Designing a nanobody against an adenylyl-sulfate kinase

The target is adenylyl-sulfate kinase from Candidatus Woesearchaeota, possibly a single domain of the protein. The site is a patch of helices and loops that mixes hydrophobic side chains, charged groups and exposed backbone.

Target sequence: MIIWITGMSASGKTAIANELYPLIKSKYKHTILLDGDVFRDLHNNDVDHSMEGRKKNGERICQMCHFLDKQGIHVICASLAPFHELREWNRANYSKYFEVFLDVPLNVLVQRDPKGLYKMAMNGEMKNMVGIDLPFPTPRKPDVIVNNIGDRTPKEIAEEIFSKLNLDN

Starting nanobody sequence: EVQLQASGGGLVQPGGSLRLSCAASGITIRYAWMSWYRQAPGKQREVVATIQSDGSTLYQDSVEGRFTISRDMAKNTVYLQMNSLKPEDTAVYFCNAQDTTGDGEEYWGQGTQVTVSS

A model of the two together, with the target as the first chain:
């Protein structure tokens, strides 16, 4: 089973994935967490953050998840990956695909943004920011939509996601 | 077809005001991320203001407090109110739409010239 947590930068992907991991691990001992930023580091950051570079990185993540899925390993994937074609491929090719969309208003993302990336992009200090100069196509068929506006903890959100996974038995 | 018709540019003196309009057709601005960009001669096109489908706004620091992006859902139109204009604001202004319901398609309007000169 592949659980994919997607959303724009600062939407809470990593925090929620970290809280979901022990819940999934308690049920499925062969579970790993795949973080998109850690995955880039494993490849020595050999692709940039352009749409082309993001697509290449996204394809690598999708293929890794497929390889692990074929061996009965469960993956929690935290990655932005703003591509419908990858989402559609995932749904068609994984044994079970569960898509979580963290839908967060831009003003909330900007307030959270600990690195100031959104403002840097607006000021021309950075290029290739999804949600500013690169698009984020809204997921068409998410299994869960989470409005992560700070009214719930990452743990409470992870518990909701975990409860919804049992509906797929 | 998606069309974005930008208008409202002109010549103004420093400290003056202009209001740009971007009338959209073929796309519903409620579901789009709408932005104003500008391009000065010999410079790269840069984002000035954005309004996302949820109504959130974000501005370039150089225009924050002087420019206001807004929209009228009934007219399917996006505005840029530009106050306290400076010579540095001289550029061709373009409206941009990103369709959040599609494949992230971008659409560009024709530019409208803004000239701030004494």
């Amino acid at each position: 089973m592949i659980i994919w947590i997607t959303g724009m930068s600062a939407s809470g992907k990593t925090a929620i994935a970290n809280e979901l991991y022990p819940l999934i691990k308690s049920k499925y001992k062969h579970t790993i967490l795949l973080d998109g930023d850690v995955f880039r580091d494993l490849h020595n950051n050999d692709v940039d953050h352009s749409m082309e570079g993001r697509k290449k990185n996204g394809e690598r993540i999708c293929q890794m998840c497929h390889f692990l899925d074929k061996q009965g390993i469960h993956v929690i994937c935290a990655s932005l990956a703003p591509f419908h074609e990858l989402r559609e491929w995932n749904r068609a090719n994984y044994s079970k695909y569960f898509e979580v969309f963290l839908d967060v208003p831009l003003n909330v993302l900007v307030q959270r943004d600990p690195k100031g990336l959104y403002k840097m992009a607006m000021n021309g200090e950075m290029k290739n920011m999804v949600g500013i100069d690169l698009p984020f196509p809204t997921p068409r068929k998410p299994d869960v939509i989470v409005n992560n506006i700070g009214d719930r903890t990452p743990k409470e959100i992870a518990e909701e996601i975990f409860s919804k996974l049992n509906l797929d038995n | 077809e998606v069309q974005l018709q930008a208008s409202g540019g002109g010549l103004v003196q420093p400290g003056g005001s202009l209001r740009l309009s971007c009338a959209a057709s073929g796309i519903t601005i409620r579901y789009a991320w709408m932005s104003w960009y500008r391009q000065a001669p010999g410079k790269q096109r840069e984002v000035v203001a954005t309004i996302q489908s949820d109504g959130s706004t974000l501005y370039q620091d150089s225009v924050e407090g002087r420019f206001t992006i807004s929209r009228d859902m009934a007219k399917n139109t996006v505005y840029l109110q530009m106050n306290s204009l400076k010579p540095e604001d001289t550029a061709v202004y373009f409206c941009n739409a990103q369709d959040t319901t599609g494949d992230g398609e971008e659409y560009w309007g024709q530019g409208t010239q803004v000239t701030v000169s004494s």

Residues are numbered sequentially along each chain, not by an antibody scheme. Every structure and outcome here is computed, and none is measured in an experiment. Each candidate makes one edit to the best design so far and is compared with it.

What does G102T do in CDR3, where the binder's Gly102 hydrogen-bonds through its backbone to the target's His84? Predicted binding is improved, and the edit is carried forward. Thr102 only grazes the target's His84, Pro137 and Arg140, but the backbones of the binder's Thr100 and Thr101 now bond to His84, and that of Thr101 to Arg140 as well. Some CDR2 contacts are lost. Replacing flexible glycine with a branched residue probably steadies the loop in a useful shape.

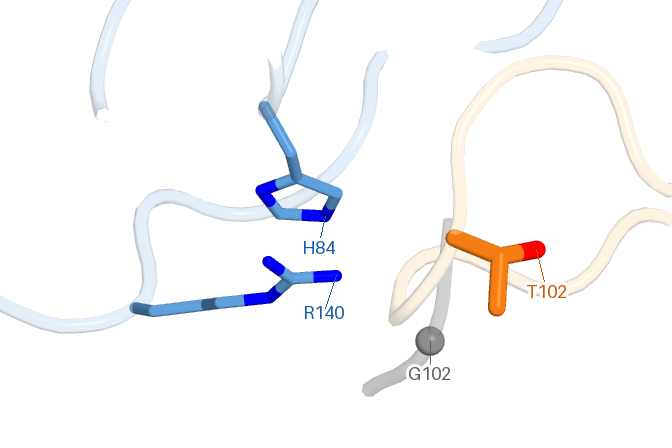
G102T beside the target's His84 and Arg140, with the old side chain gray, the new one orange and target residues blue. The close-ups each come from a single predicted structure, whose polar contacts are dashed; some don't hold up in repeat predictions, and the text doesn't count them.

How does Y59L fare in CDR2, where the backbone of Tyr59 bonds to the target's Lys119? The edit is predicted to be neutral and is not kept. Leu59 loses that bond and just brushes the target's Met122, suggesting that neither the bond nor the aromatic ring is essential.

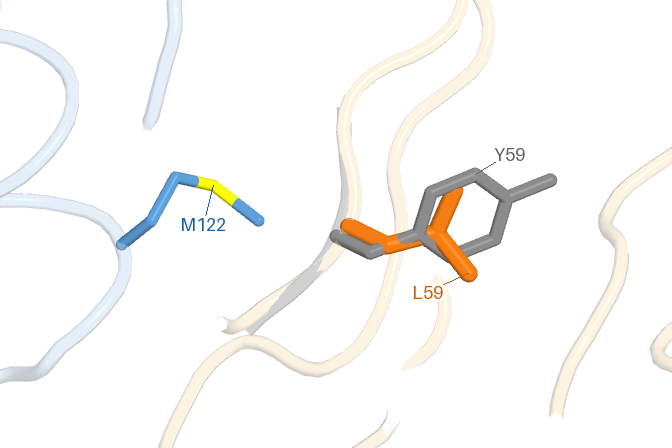
Y59L near the target's Met122.

What about Q98M, at a CDR3 glutamine that rests against the target's Pro135? Predicted binding is sharply reduced, and the candidate cannot be placed reliably on the target. Methionine is similar in size but lacks the amide, so this position may need hydrogen bonding as well as packing.

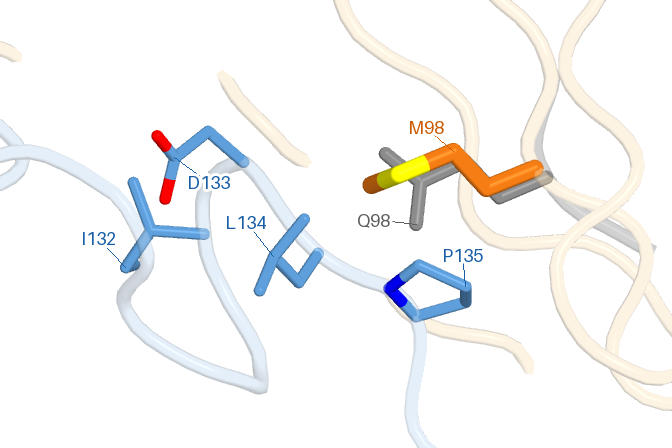
Q98M with the target's Ile132, Asp133, Leu134 and Pro135.

What happens with T100K, where the backbone of Thr100 bonds to the target's His84 and to the backbone of Thr138? The edit is predicted to be strongly deleterious, leaving no dependable pose. A long, charged lysine may be unable to hold the local shape that those bonds require.

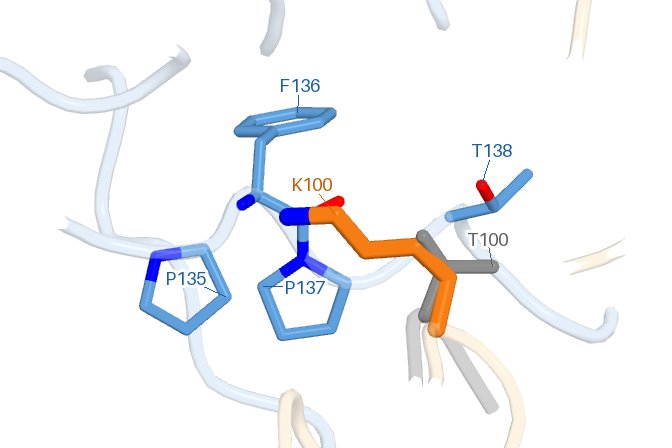
T100K, laid onto the earlier pose, with the target's Pro135, Phe136, Pro137 and Thr138.

How does S56F turn out, given that Ser56 in CDR2 lies against the target's Leu106 and bonds to its backbone? Predicted binding is greatly reduced, with no trustworthy model of the complex. Phenylalanine removes the hydroxyl and probably crowds a close approach to the target.

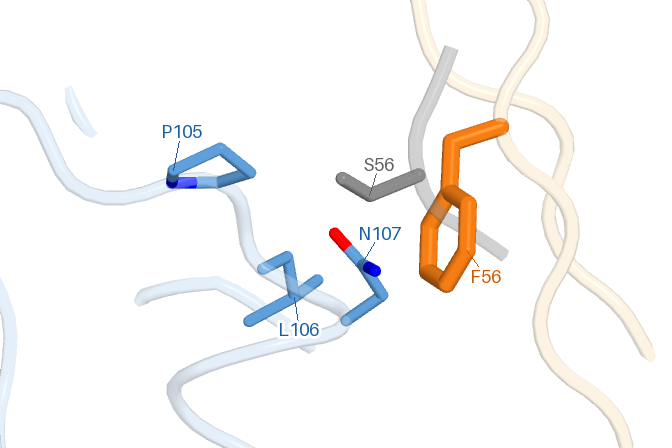
S56F beside the target's Pro105, Leu106 and Asn107.

What follows from L58G, at a CDR2 leucine nestled among the target's Leu106, Val110 and Met122? This is predicted to be highly deleterious, and the binder's placement becomes uncertain. Glycine presumably leaves that hydrophobic patch without a partner.

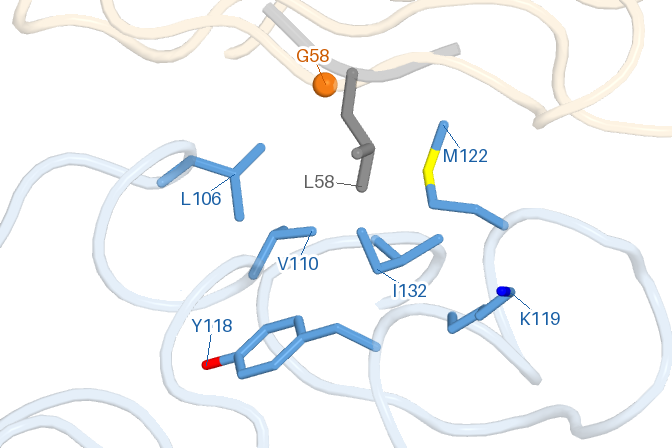
L58G with the target's Leu106, Val110, Tyr118 and Met122.

And D103L in CDR3? Asp103 lies against the target's Phe83 and His84 and bonds to the backbones of His84 and Glu85, though it sits close to the like charge of Glu85. Predicted binding is much reduced, and no reliable pose emerges. Leucine removes the repulsion but cannot accept hydrogen bonds, which seem to matter more.

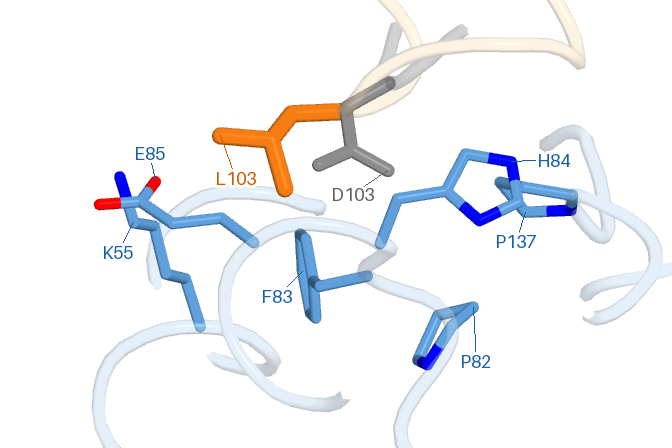
D103L near the target's Phe83, His84 and Glu85.

What is the effect of T101D, where the backbone of Thr101 bonds to the target's His84 and Arg140? It is predicted to be strongly deleterious, with no convincing arrangement of the complex. Although an acid might seem to suit Arg140, it could disturb a loop that already carries the binder's Asp103.

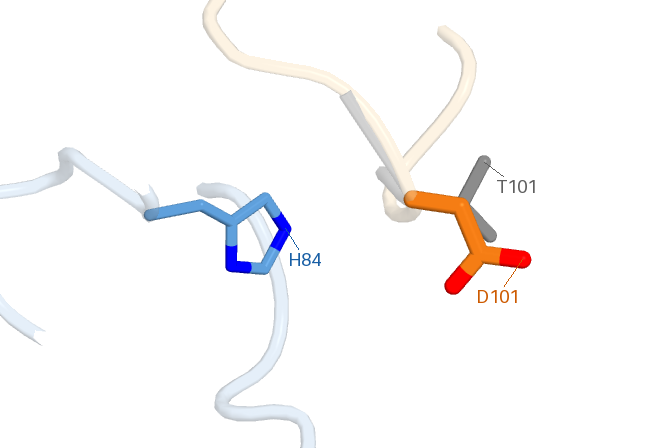
T101D beside the target's His84.

How does Y59D compare, at the tyrosine whose backbone bonds to the target's Lys119? Predicted binding is heavily reduced, and the pose is no longer reliable. Since leucine is tolerated here, the position may need a bulky, uncharged side chain, perhaps to support the nanobody's own structure.

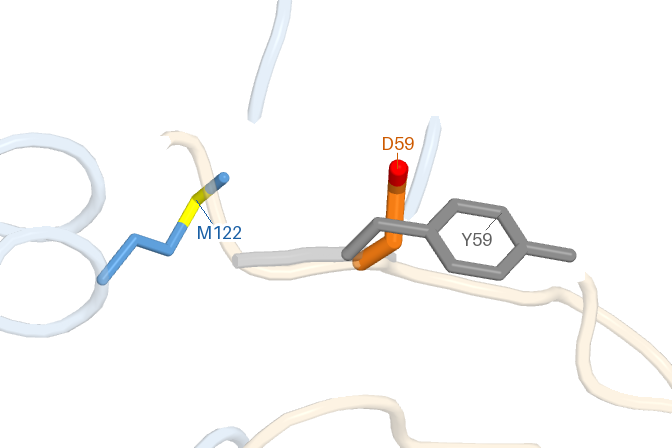
Y59D near the target's Met122.

What does L58S do to the leucine's contact with the target's Leu106, Val110 and Met122? The edit is predicted to be severely deleterious, and the binder finds no settled position. Like glycine, serine probably offers too little hydrophobic surface to cover the patch.

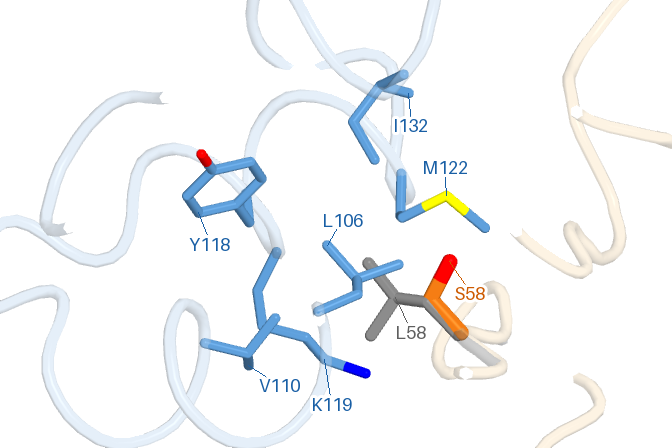
L58S, laid onto the earlier pose, with the target's Leu106, Val110, Tyr118 and Met122.

What comes of D54S in CDR2, where Asp54 only skims the target's Pro105 and Leu106? This edit is predicted to be strongly beneficial, and it joins G102T in the best design so far. Ser54 makes no lasting contact with the target, but the binder's framework gains some: Tyr37 bonds to the backbone of the target's Ile132, while Gln44 and Glu46 settle against the target's Gly124 and Asn123. The binder's Trp33, Gln52 and Ser56 give up some contacts. Removing a poorly partnered charge may let the nanobody seat itself better.

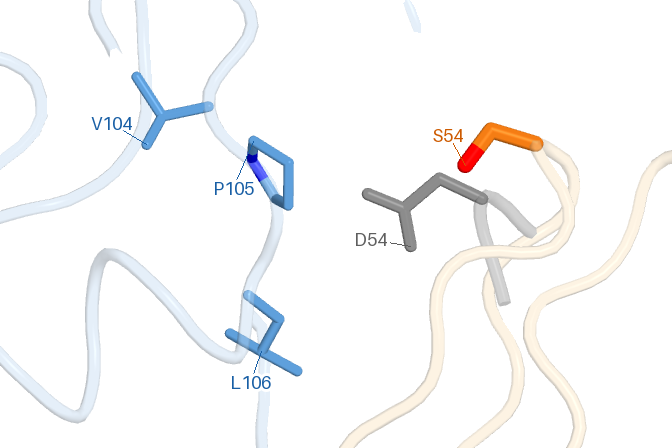
D54S with the target's Val104, Pro105 and Leu106.

What does D103L do on this new background, where Asp103 still touches the target's Phe83 and bonds to the backbones of His84 and Glu85? Predicted binding is again sharply reduced, with no dependable pose. The apparent need for those hydrogen bonds persists after the change in CDR2.

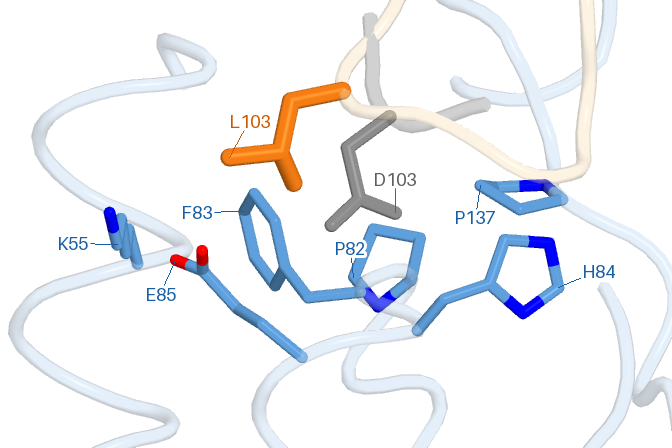
D103L with the target's Pro82, Phe83, His84 and Glu85.

And D103W, which puts an aromatic ring at the same contact with the target's Phe83, His84 and Glu85? It is predicted to be highly deleterious, and the complex cannot be modelled with confidence. Any extra packing apparently fails to replace the compact carboxylate's bonds to the target backbone.

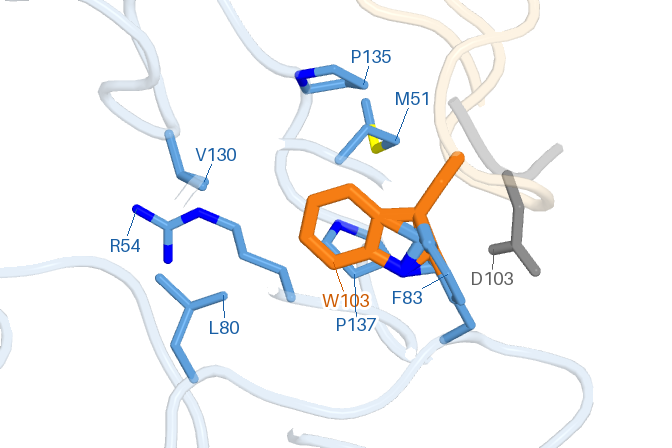
D103W among the target's Met51, Phe83, Pro135 and Pro137.

How does Q98D fare, now that Gln98 both rests on the target's Pro135 and bonds to the backbone of Ile132? Predicted binding is greatly reduced, and the placement is unreliable. Aspartate is shorter and, like methionine, cannot donate a side-chain hydrogen bond, which may explain both results.

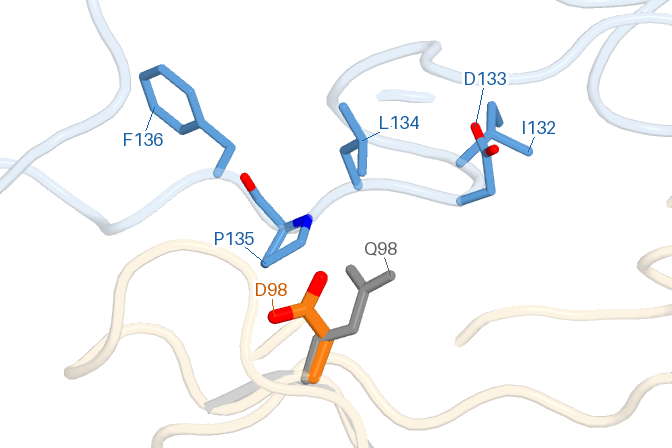
Q98D, laid onto the earlier pose, with the target's Ile132, Asp133, Leu134 and Pro135.

What about T101E, where the backbone of Thr101 bonds to the target's Arg140? The edit is predicted to be strongly deleterious. Glu101 keeps that bond, and the binder's Ser56 and Asp61 gain others, but its framework residues Gln44, Glu46 and Val47 lose contacts along the target's Met122 to Gly124. As with aspartate, an acid here may unsettle CDR3, though the local contacts do not show how.

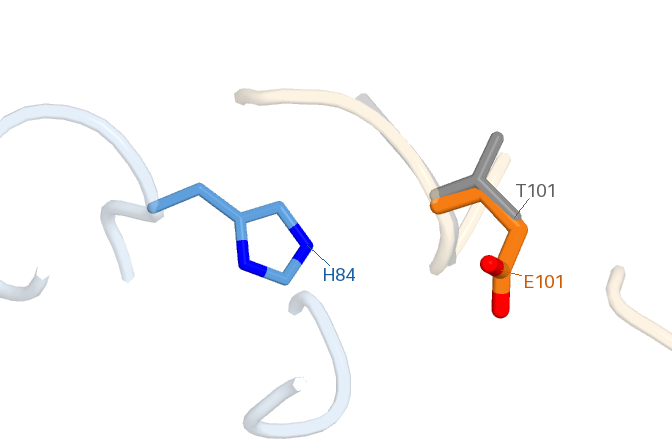
T101E beside the target's His84.

What happens when T100S removes a methyl group from Thr100, whose backbone bonds to the target's His84 and Thr138? Predicted binding is reduced by a large margin. Both bonds survive and the binder's Ser56 gains contacts, yet its Tyr37, Gln44 and Glu46 lose those acquired with D54S. Serine and lysine both lack threonine's branch next to the backbone, which may help orient the loop and the whole binder.

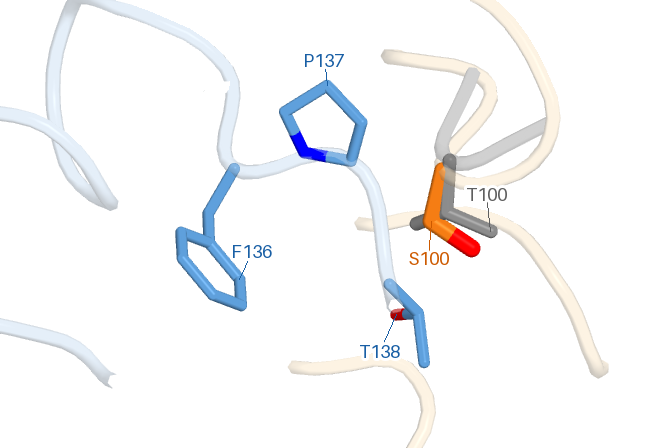
T100S with the target's Phe136, Pro137 and Thr138.

What does E105I do in CDR3, where the binder's Glu105 makes only glancing contact with the target's Pro135? It is predicted to be strongly deleterious. Ile105 has no persistent target contact, and the binder's Gln44, Glu46 and Val47 again lose framework contacts. Nothing at the edited position explains so large an effect.

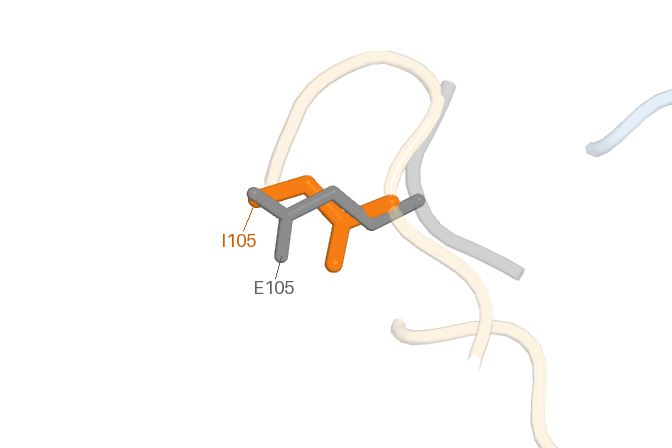
E105I, with no target residue close enough to be drawn.

The best design overall is G102T+D54S. Its predicted binding is greatly improved over the start, and its interface is modelled with confidence.

Final nanobody sequence: EVQLQASGGGLVQPGGSLRLSCAASGITIRYAWMSWYRQAPGKQREVVATIQSSGSTLYQDSVEGRFTISRDMAKNTVYLQMNSLKPEDTAVYFCNAQDTTTDGEEYWGQGTQVTVSS

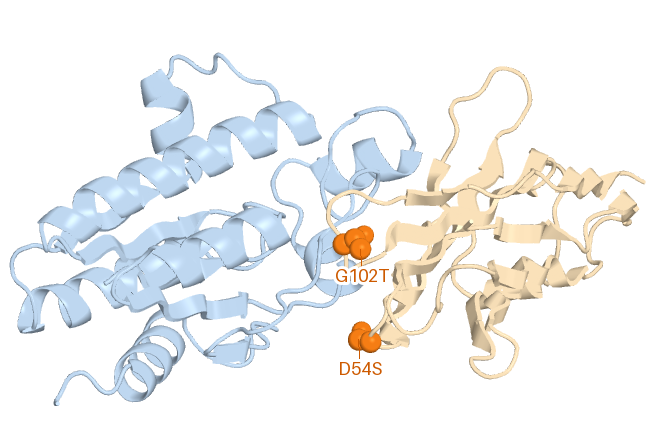
The final complex, with the target pale blue, the binder pale orange and the side chains that differ from the start as orange spheres.

For this target, the predictions favor a binder that covers the hydrophobic patch of Leu106, Val110 and Met122 with a sizeable nonpolar side chain, here Leu58. In CDR3 they favor Gln98, whose amide can reach the target's Ile132 backbone; threonines at 100, 101 and 102, in a loop that bonds to the target's His84, Thr138 and Arg140; and Asp103, facing the target's backbone at His84 and Glu85. In CDR2 they favor small, uncharged serines at 54 and 56, and either tyrosine or leucine at 59.

The modelled interface also relies on the binder's Trp33 and Gln52, on framework contacts with the target's Met122 to Gly124 and Ile132, and on a salt bridge from the binder's Asp61 to the target's Lys119, although none of these binder positions is edited directly. The predictions argue against shrinking Leu58, replacing Gln98 or Thr100, placing a bulky ring at 56, adding acids at 59 or 101, and making 103 or 105 hydrophobic.